# An antibody Fv against an InsJ-like helix-turn-helix protein

The target was a Peptoniphilaceae protein containing a helix-turn-helix domain like that of InsJ from insertion element IS150.

Target sequence: MTKYSTEFKMKVVKEYLKGNMGYINLAKKYNISNESVVRRWVNAFKIQGYDGLKVSRKNKKYSLDFKLTCT

Starting Fv: VH: EVQLLESGGGLVQPGGSLRLSCAASGFLSENDILSWVRQAPGKGLEWVSSILVTGPVTYYADSVKGRFTISRDNSKNTLYLQMNSLRAEDTAVYYCARIHIGIRYGPRSDDVWGQGTTVTVSS VL: QAVLTQPASLSASPGASASLTCTLRSGISVGGYNIYWYQQKPGSPPQYLLRYYSDSLKQQGSGVPSRFSGSKDASANAGILLISGLQSEDEADYYCMIRDEIALVFGGGTKLTVL

The site comprised the helical residues K14, L17 and K18, the adjoining loop around N20, and a second helical stretch, F45 to I47. Numbering is sequential along each chain; binder residues are marked VH or VL, and unmarked residues belong to the target. All structures and binding effects described here were computed rather than measured.

## Step 1: VL I28L

Predicted affinity following VL I28L was essentially unchanged. Neither isomer made lasting contact with the target from this CDR-L1 position. A salt bridge appeared between VH E30 and K46 without evident benefit, and the starting design remained the running best.

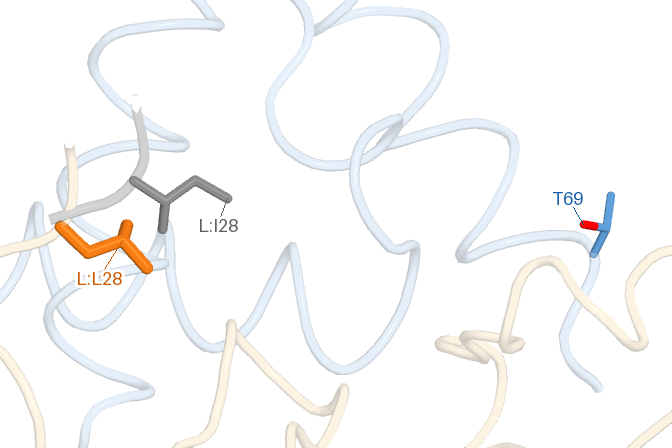
VL I28L with target T69, showing the old side chain in gray, the new in orange and the target residue in blue. In every panel, a dashed line is a polar contact in that particular model; the description keeps to bonds found in a majority of the models.

## Step 2: VH N31L and VL N34Y

Edited by VH N31L and VL N34Y, the Fv was predicted to bind less strongly. VH N31 had only grazed Y16 and K46, whereas VL N34 had hydrogen-bonded to the K18 backbone. Replacing that small amide with a ring may have been the cost, but the variant could not be placed reliably. Both substitutions were dropped.

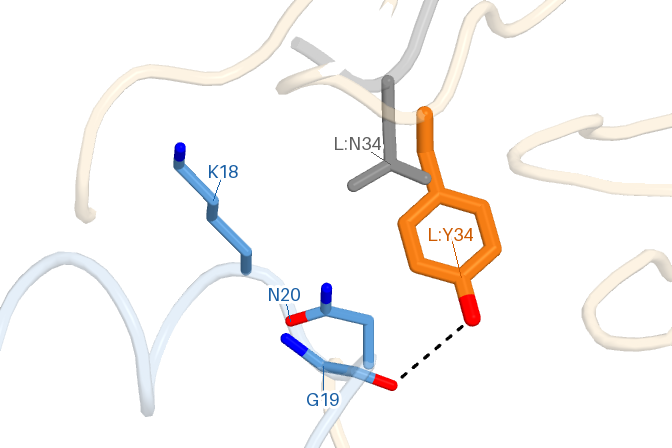
VL N34Y with target K18, G19 and N20.

## Step 3: VH T58I and VL Y53F

When VH T58I and VL Y53F were modeled, the stability of the complex was little affected, and neither was kept. The pose shifted and VH E30 paired with K46, while VH position 58 stayed out of steady contact. VL F53 lay against N20 as the tyrosine had, suggesting that the hydroxyl was dispensable.

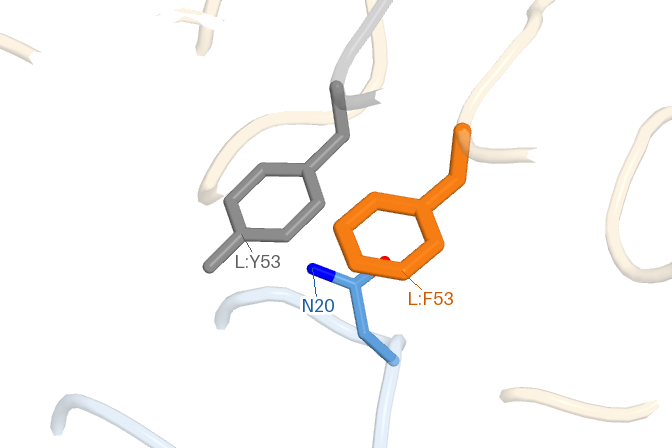
VL Y53F with target N20.

## Step 4: VL D100N

The VL D100N substitution was about neutral for predicted affinity and was not retained. Although the pose moved, neither the acid nor the amide engaged the target consistently.

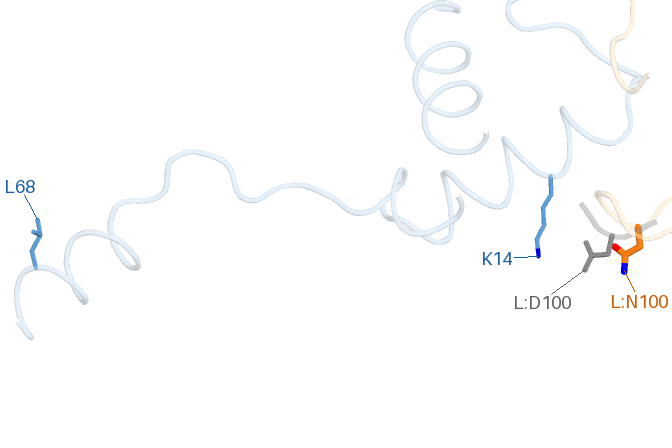
VL D100N with target K14 and L68.

## Step 5: VL E101L

Carrying VL E101L, the modeled complex appeared more stable than the running best. The CDR-L3 glutamate had rested against K14 and L17 without forming a salt bridge. In a shifted pose, leucine met M10, K14 and F45. Methionine, phenylalanine and the aliphatic stem of lysine offer a nonpolar surface, which probably suited leucine better than a carboxylate. The substitution was carried forward.

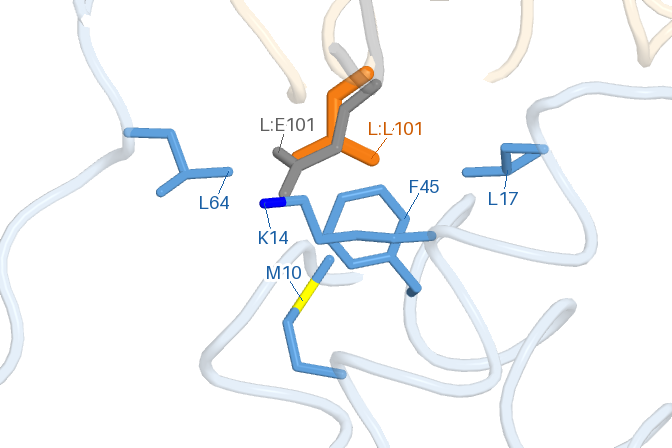
VL E101L with target M10, K14, L17, F45 and L64.

## Step 6: VH T54I, VL Y53F and VL R99Q

Computed affinity following VH T54I, VL Y53F and VL R99Q turned out lower, and the set was discarded. VH I54 still touched K46 but lacked the hydroxyl that had bonded to its backbone. VL Q99 kept arginine's hydrogen bond to the L17 backbone and lost that to K18, while VL F53 stayed on N20. The missing bonds may have outweighed new packing of VH Y59 on F45 and VL Y33 on K18.

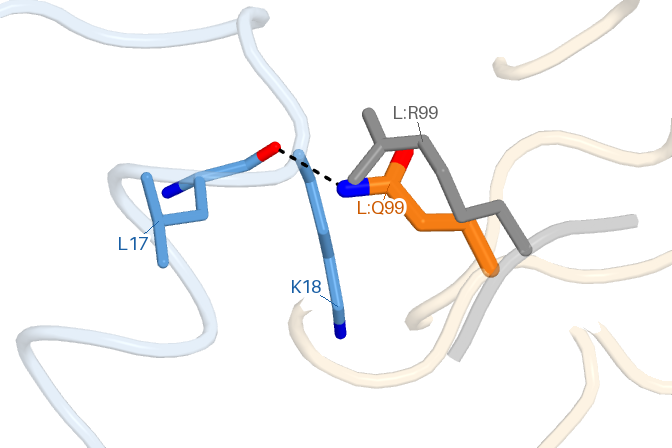
VL R99Q with target L17 and K18.

## Step 7: VH L52K and VL L104V

With VH L52K and VL L104V, the Fv was expected to bind far less strongly, and neither was kept. VH L52 had leaned on K46, whereas VL L104 had no regular partner. A lysine facing K46 could bring charge repulsion and a desolvation cost, although no dependable pose emerged to support this reading.

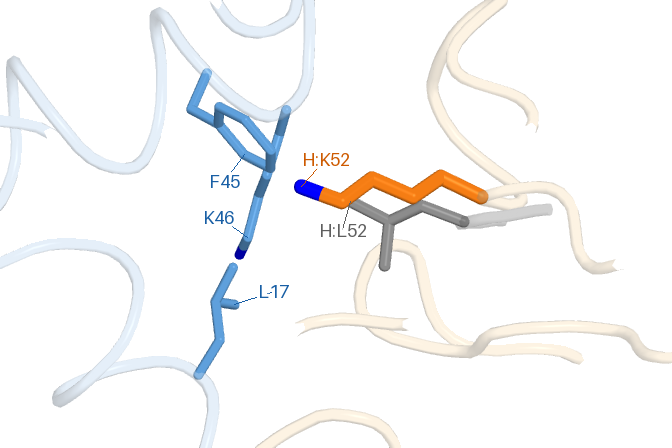
VH L52K, laid onto the earlier design's pose, with target L17, F45 and K46.

## Step 8: VL Y33R

When VL Y33R was modeled, the complex was destabilized, so tyrosine stayed. Neither side chain held a steady contact, but the neighboring VL G32 backbone lost its hydrogen bond to K18, suggesting an indirect effect through CDR-L1.

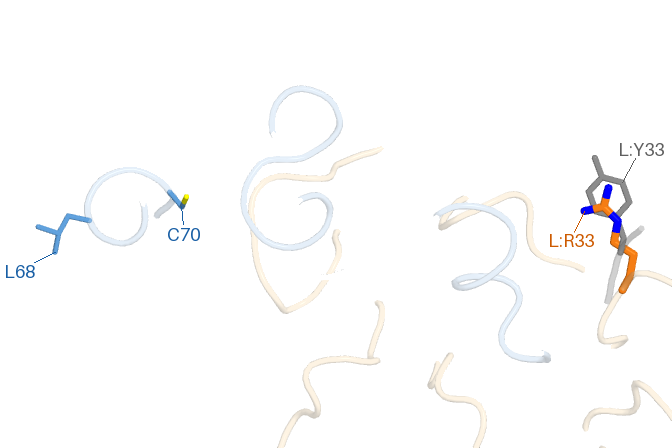
VL Y33R with target L68 and C70.

## Step 9: VL L101Y

The VL L101Y substitution sharply reduced predicted affinity. Tyrosine retained M10 and K14 but met L17 instead of F45. A salt bridge that VL D100 made with K14 in the running best disappeared, though VH P56 gained contact with Q48. The larger, more polar ring apparently fitted this patch poorly, and leucine was retained.

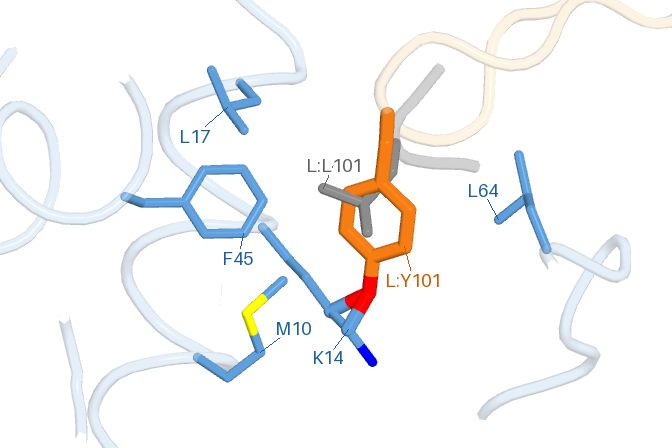
VL L101Y with target M10, K14, L17, F45 and L64.

## Step 10: VH I103G

Predicted affinity following VH I103G was far lower, and the variant was set aside. The CDR-H3 isoleucine had covered G19 and N20, with a main-chain hydrogen bond to G19. Glycine removes such side-chain packing and adds flexibility, plausibly without compensation in this background; the variant's placement was uncertain.

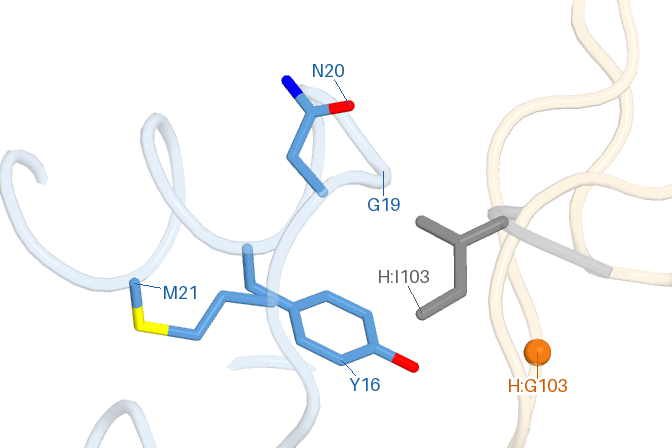
VH I103G, laid onto the earlier design's pose, with target Y16, G19, N20 and M21.

## Step 11: VH L52F and VH Y59R

Edited by VH L52F and VH Y59R, the Fv was predicted to bind more strongly and became the running best. Where leucine had reached only K46, phenylalanine spanned L17, F45 and K46, bridging both helices. Hydrogen bonding to K46 passed from VH N31 and VH T54 to the backbones of VH E30 and VH V57, and the latter residue also met I47. VH position 59 made no steady contact before or after. The ring's broader nonpolar coverage was therefore the likelier cause, although neither substitution was tested alone.

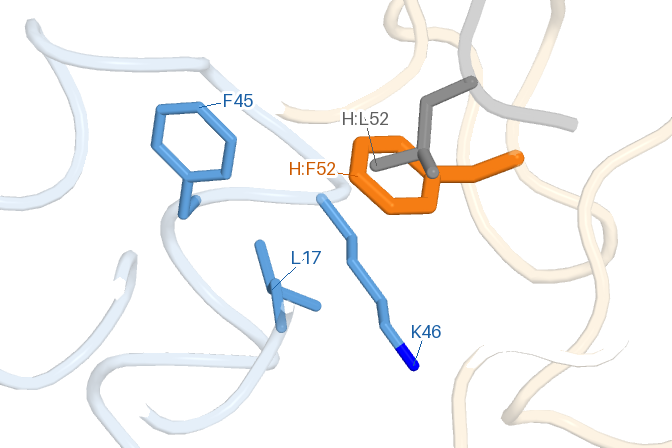
VH L52F with target L17, F45 and K46.

## Step 12: VH P56D and VL G32Q

Modeling VH P56D with VL G32Q gave a less stable complex, and both were dropped. VH P56 had rested on I47, and the VL G32 backbone had bonded to K18. In a different pose, VH D56 formed a salt bridge with K14 while VL Q32 merely brushed K46 and I47. The new ion pair seemingly did not repay the loss of the earlier arrangement.

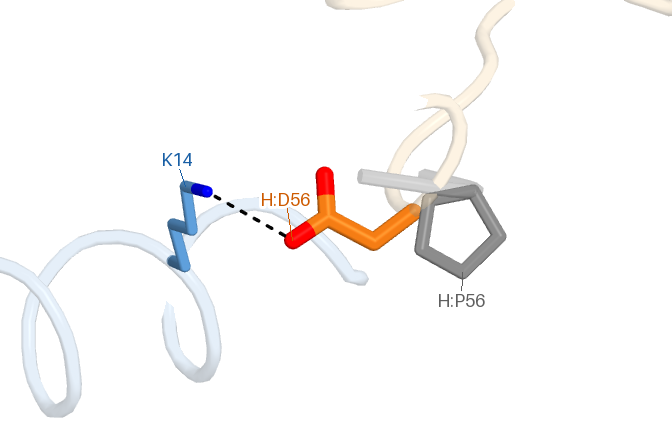
VH P56D with target K14, the old binder laid onto the new pose.

## Step 13: VL R99L

The VL R99L substitution greatly reduced computed affinity, leaving the running best unchanged. Arginine had hydrogen-bonded to the backbone of L17 and K18 at the helix end, where exposed carbonyls typically welcome a cationic donor. Leucine could not do so and scarcely reached L17. VL L101 also lost contact with L17, and VL G32 switched from K18 to N20. New packing of VH I101 on L17 and VL Y33 on K18 apparently fell short of compensating.

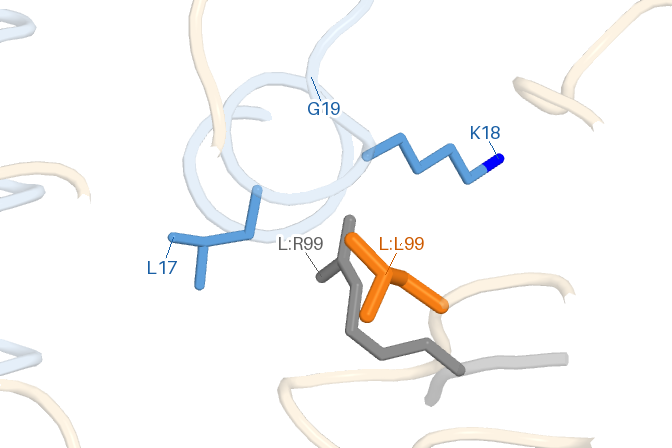
VL R99L with target L17, K18 and G19.

## Step 14: VH F52Y

Carrying VH F52Y, the modeled complex appeared less stable than the running best, so phenylalanine stayed. Tyrosine touched the same L17, F45 and K46, but VL L101 lost contact with M10. The hydroxyl may have been awkward to bury, though the local contacts offered no clear explanation.

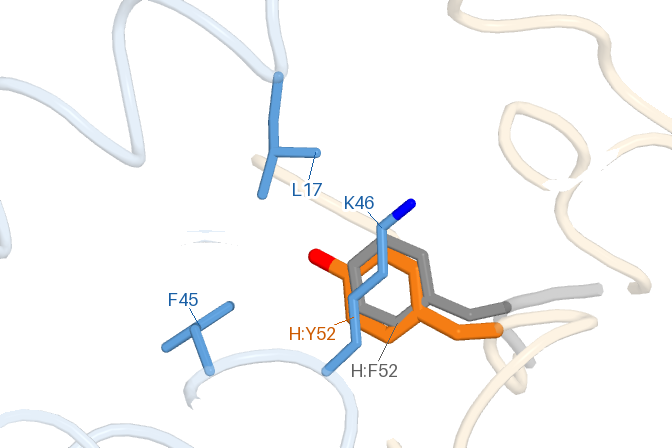
VH F52Y with target L17, F45 and K46.

## Step 15: VH F52S and VL R51D

Predicted affinity following VH F52S and VL R51D turned out much lower, and both were rejected. Serine was presumably too small and polar to replace the ring across L17, F45 and K46. Framework residue VL R51 had no persistent target contact, but reversing its charge could also have mattered. No trustworthy pose was obtained.

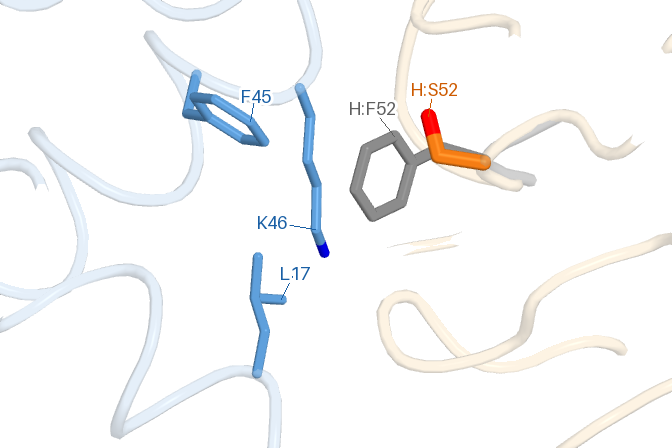
VH F52S, laid onto the earlier design's pose, with target L17, F45 and K46.

## Step 16: VH I103G, VL G32V and VL R99L

With VH I103G, VL G32V and VL R99L together, the Fv was predicted to bind more strongly, and all were kept. VH I103 had by then lain against M21 and G22. In a shifted pose, the glycine backbone hydrogen-bonded to Y16 and to the main chain of Y23. VL L99 packed against K18 in place of arginine's hydrogen bonds, and the backbone at VL position 32 exchanged K18 for N20.

Elsewhere, VH E30 formed a salt bridge with R39, VH I101 met Y16, VH V57 moved from I47 and Q48 to F45, and VL N34 released the K18 backbone. VH I103G and VL R99L had each been strongly unfavorable alone. In combination, glycine may have let CDR-H3 approach more closely in a pose that accommodated leucine, but no single substitution could be credited.

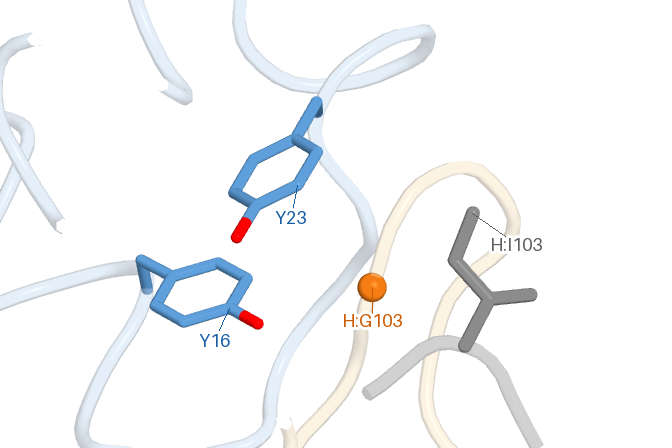
VH I103G with target Y16 and Y23, the old binder laid onto the new pose.

## The resulting design

The step 16 variant was the overall best, with a confidently modeled interface and far stronger predicted binding than the start. It carried VH L52F, VH Y59R, VH I103G, VL G32V, VL R99L and VL E101L.

Final Fv: VH: EVQLLESGGGLVQPGGSLRLSCAASGFLSENDILSWVRQAPGKGLEWVSSIFVTGPVTRYADSVKGRFTISRDNSKNTLYLQMNSLRAEDTAVYYCARIHIGGRYGPRSDDVWGQGTTVTVSS VL: QAVLTQPASLSASPGASASLTCTLRSGISVGVYNIYWYQQKPGSPPQYLLRYYSDSLKQQGSGVPSRFSGSKDASANAGILLISGLQSEDEADYYCMILDLIALVFGGGTKLTVL

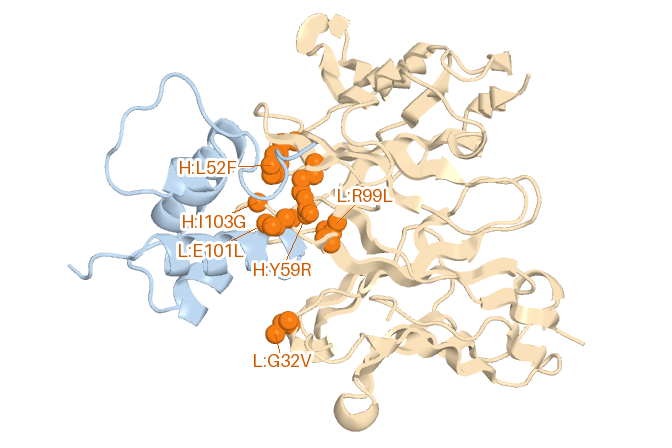
The final complex, with the target pale blue, the binder pale orange and side chains that differ from the start as orange spheres.

## What the target asked of a binder

The predictions favored well-fitted nonpolar side chains on the helices: phenylalanine at VH 52 across L17, F45 and K46, and leucine at VL 101 against M10 and K14. VH P56 and VH V57 covered F45 to I47, while VL N34, VL Y53 and VL L57 held the G19 to M21 loop. CDR-H3 supplied main-chain hydrogen bonds around Y23 and I24, and VH R104 and VH E30 complemented the charges of E35 and R39.

The predictions disfavored tyrosine at either nonpolar anchor, glutamate at VL 101, arginine at VL 33, and variants bearing lysine or serine at VH 52. Glycine at VH 103 and leucine at VL 99 were favored only together and alongside VL V32; otherwise, isoleucine packing and arginine hydrogen bonding were preferred at those positions.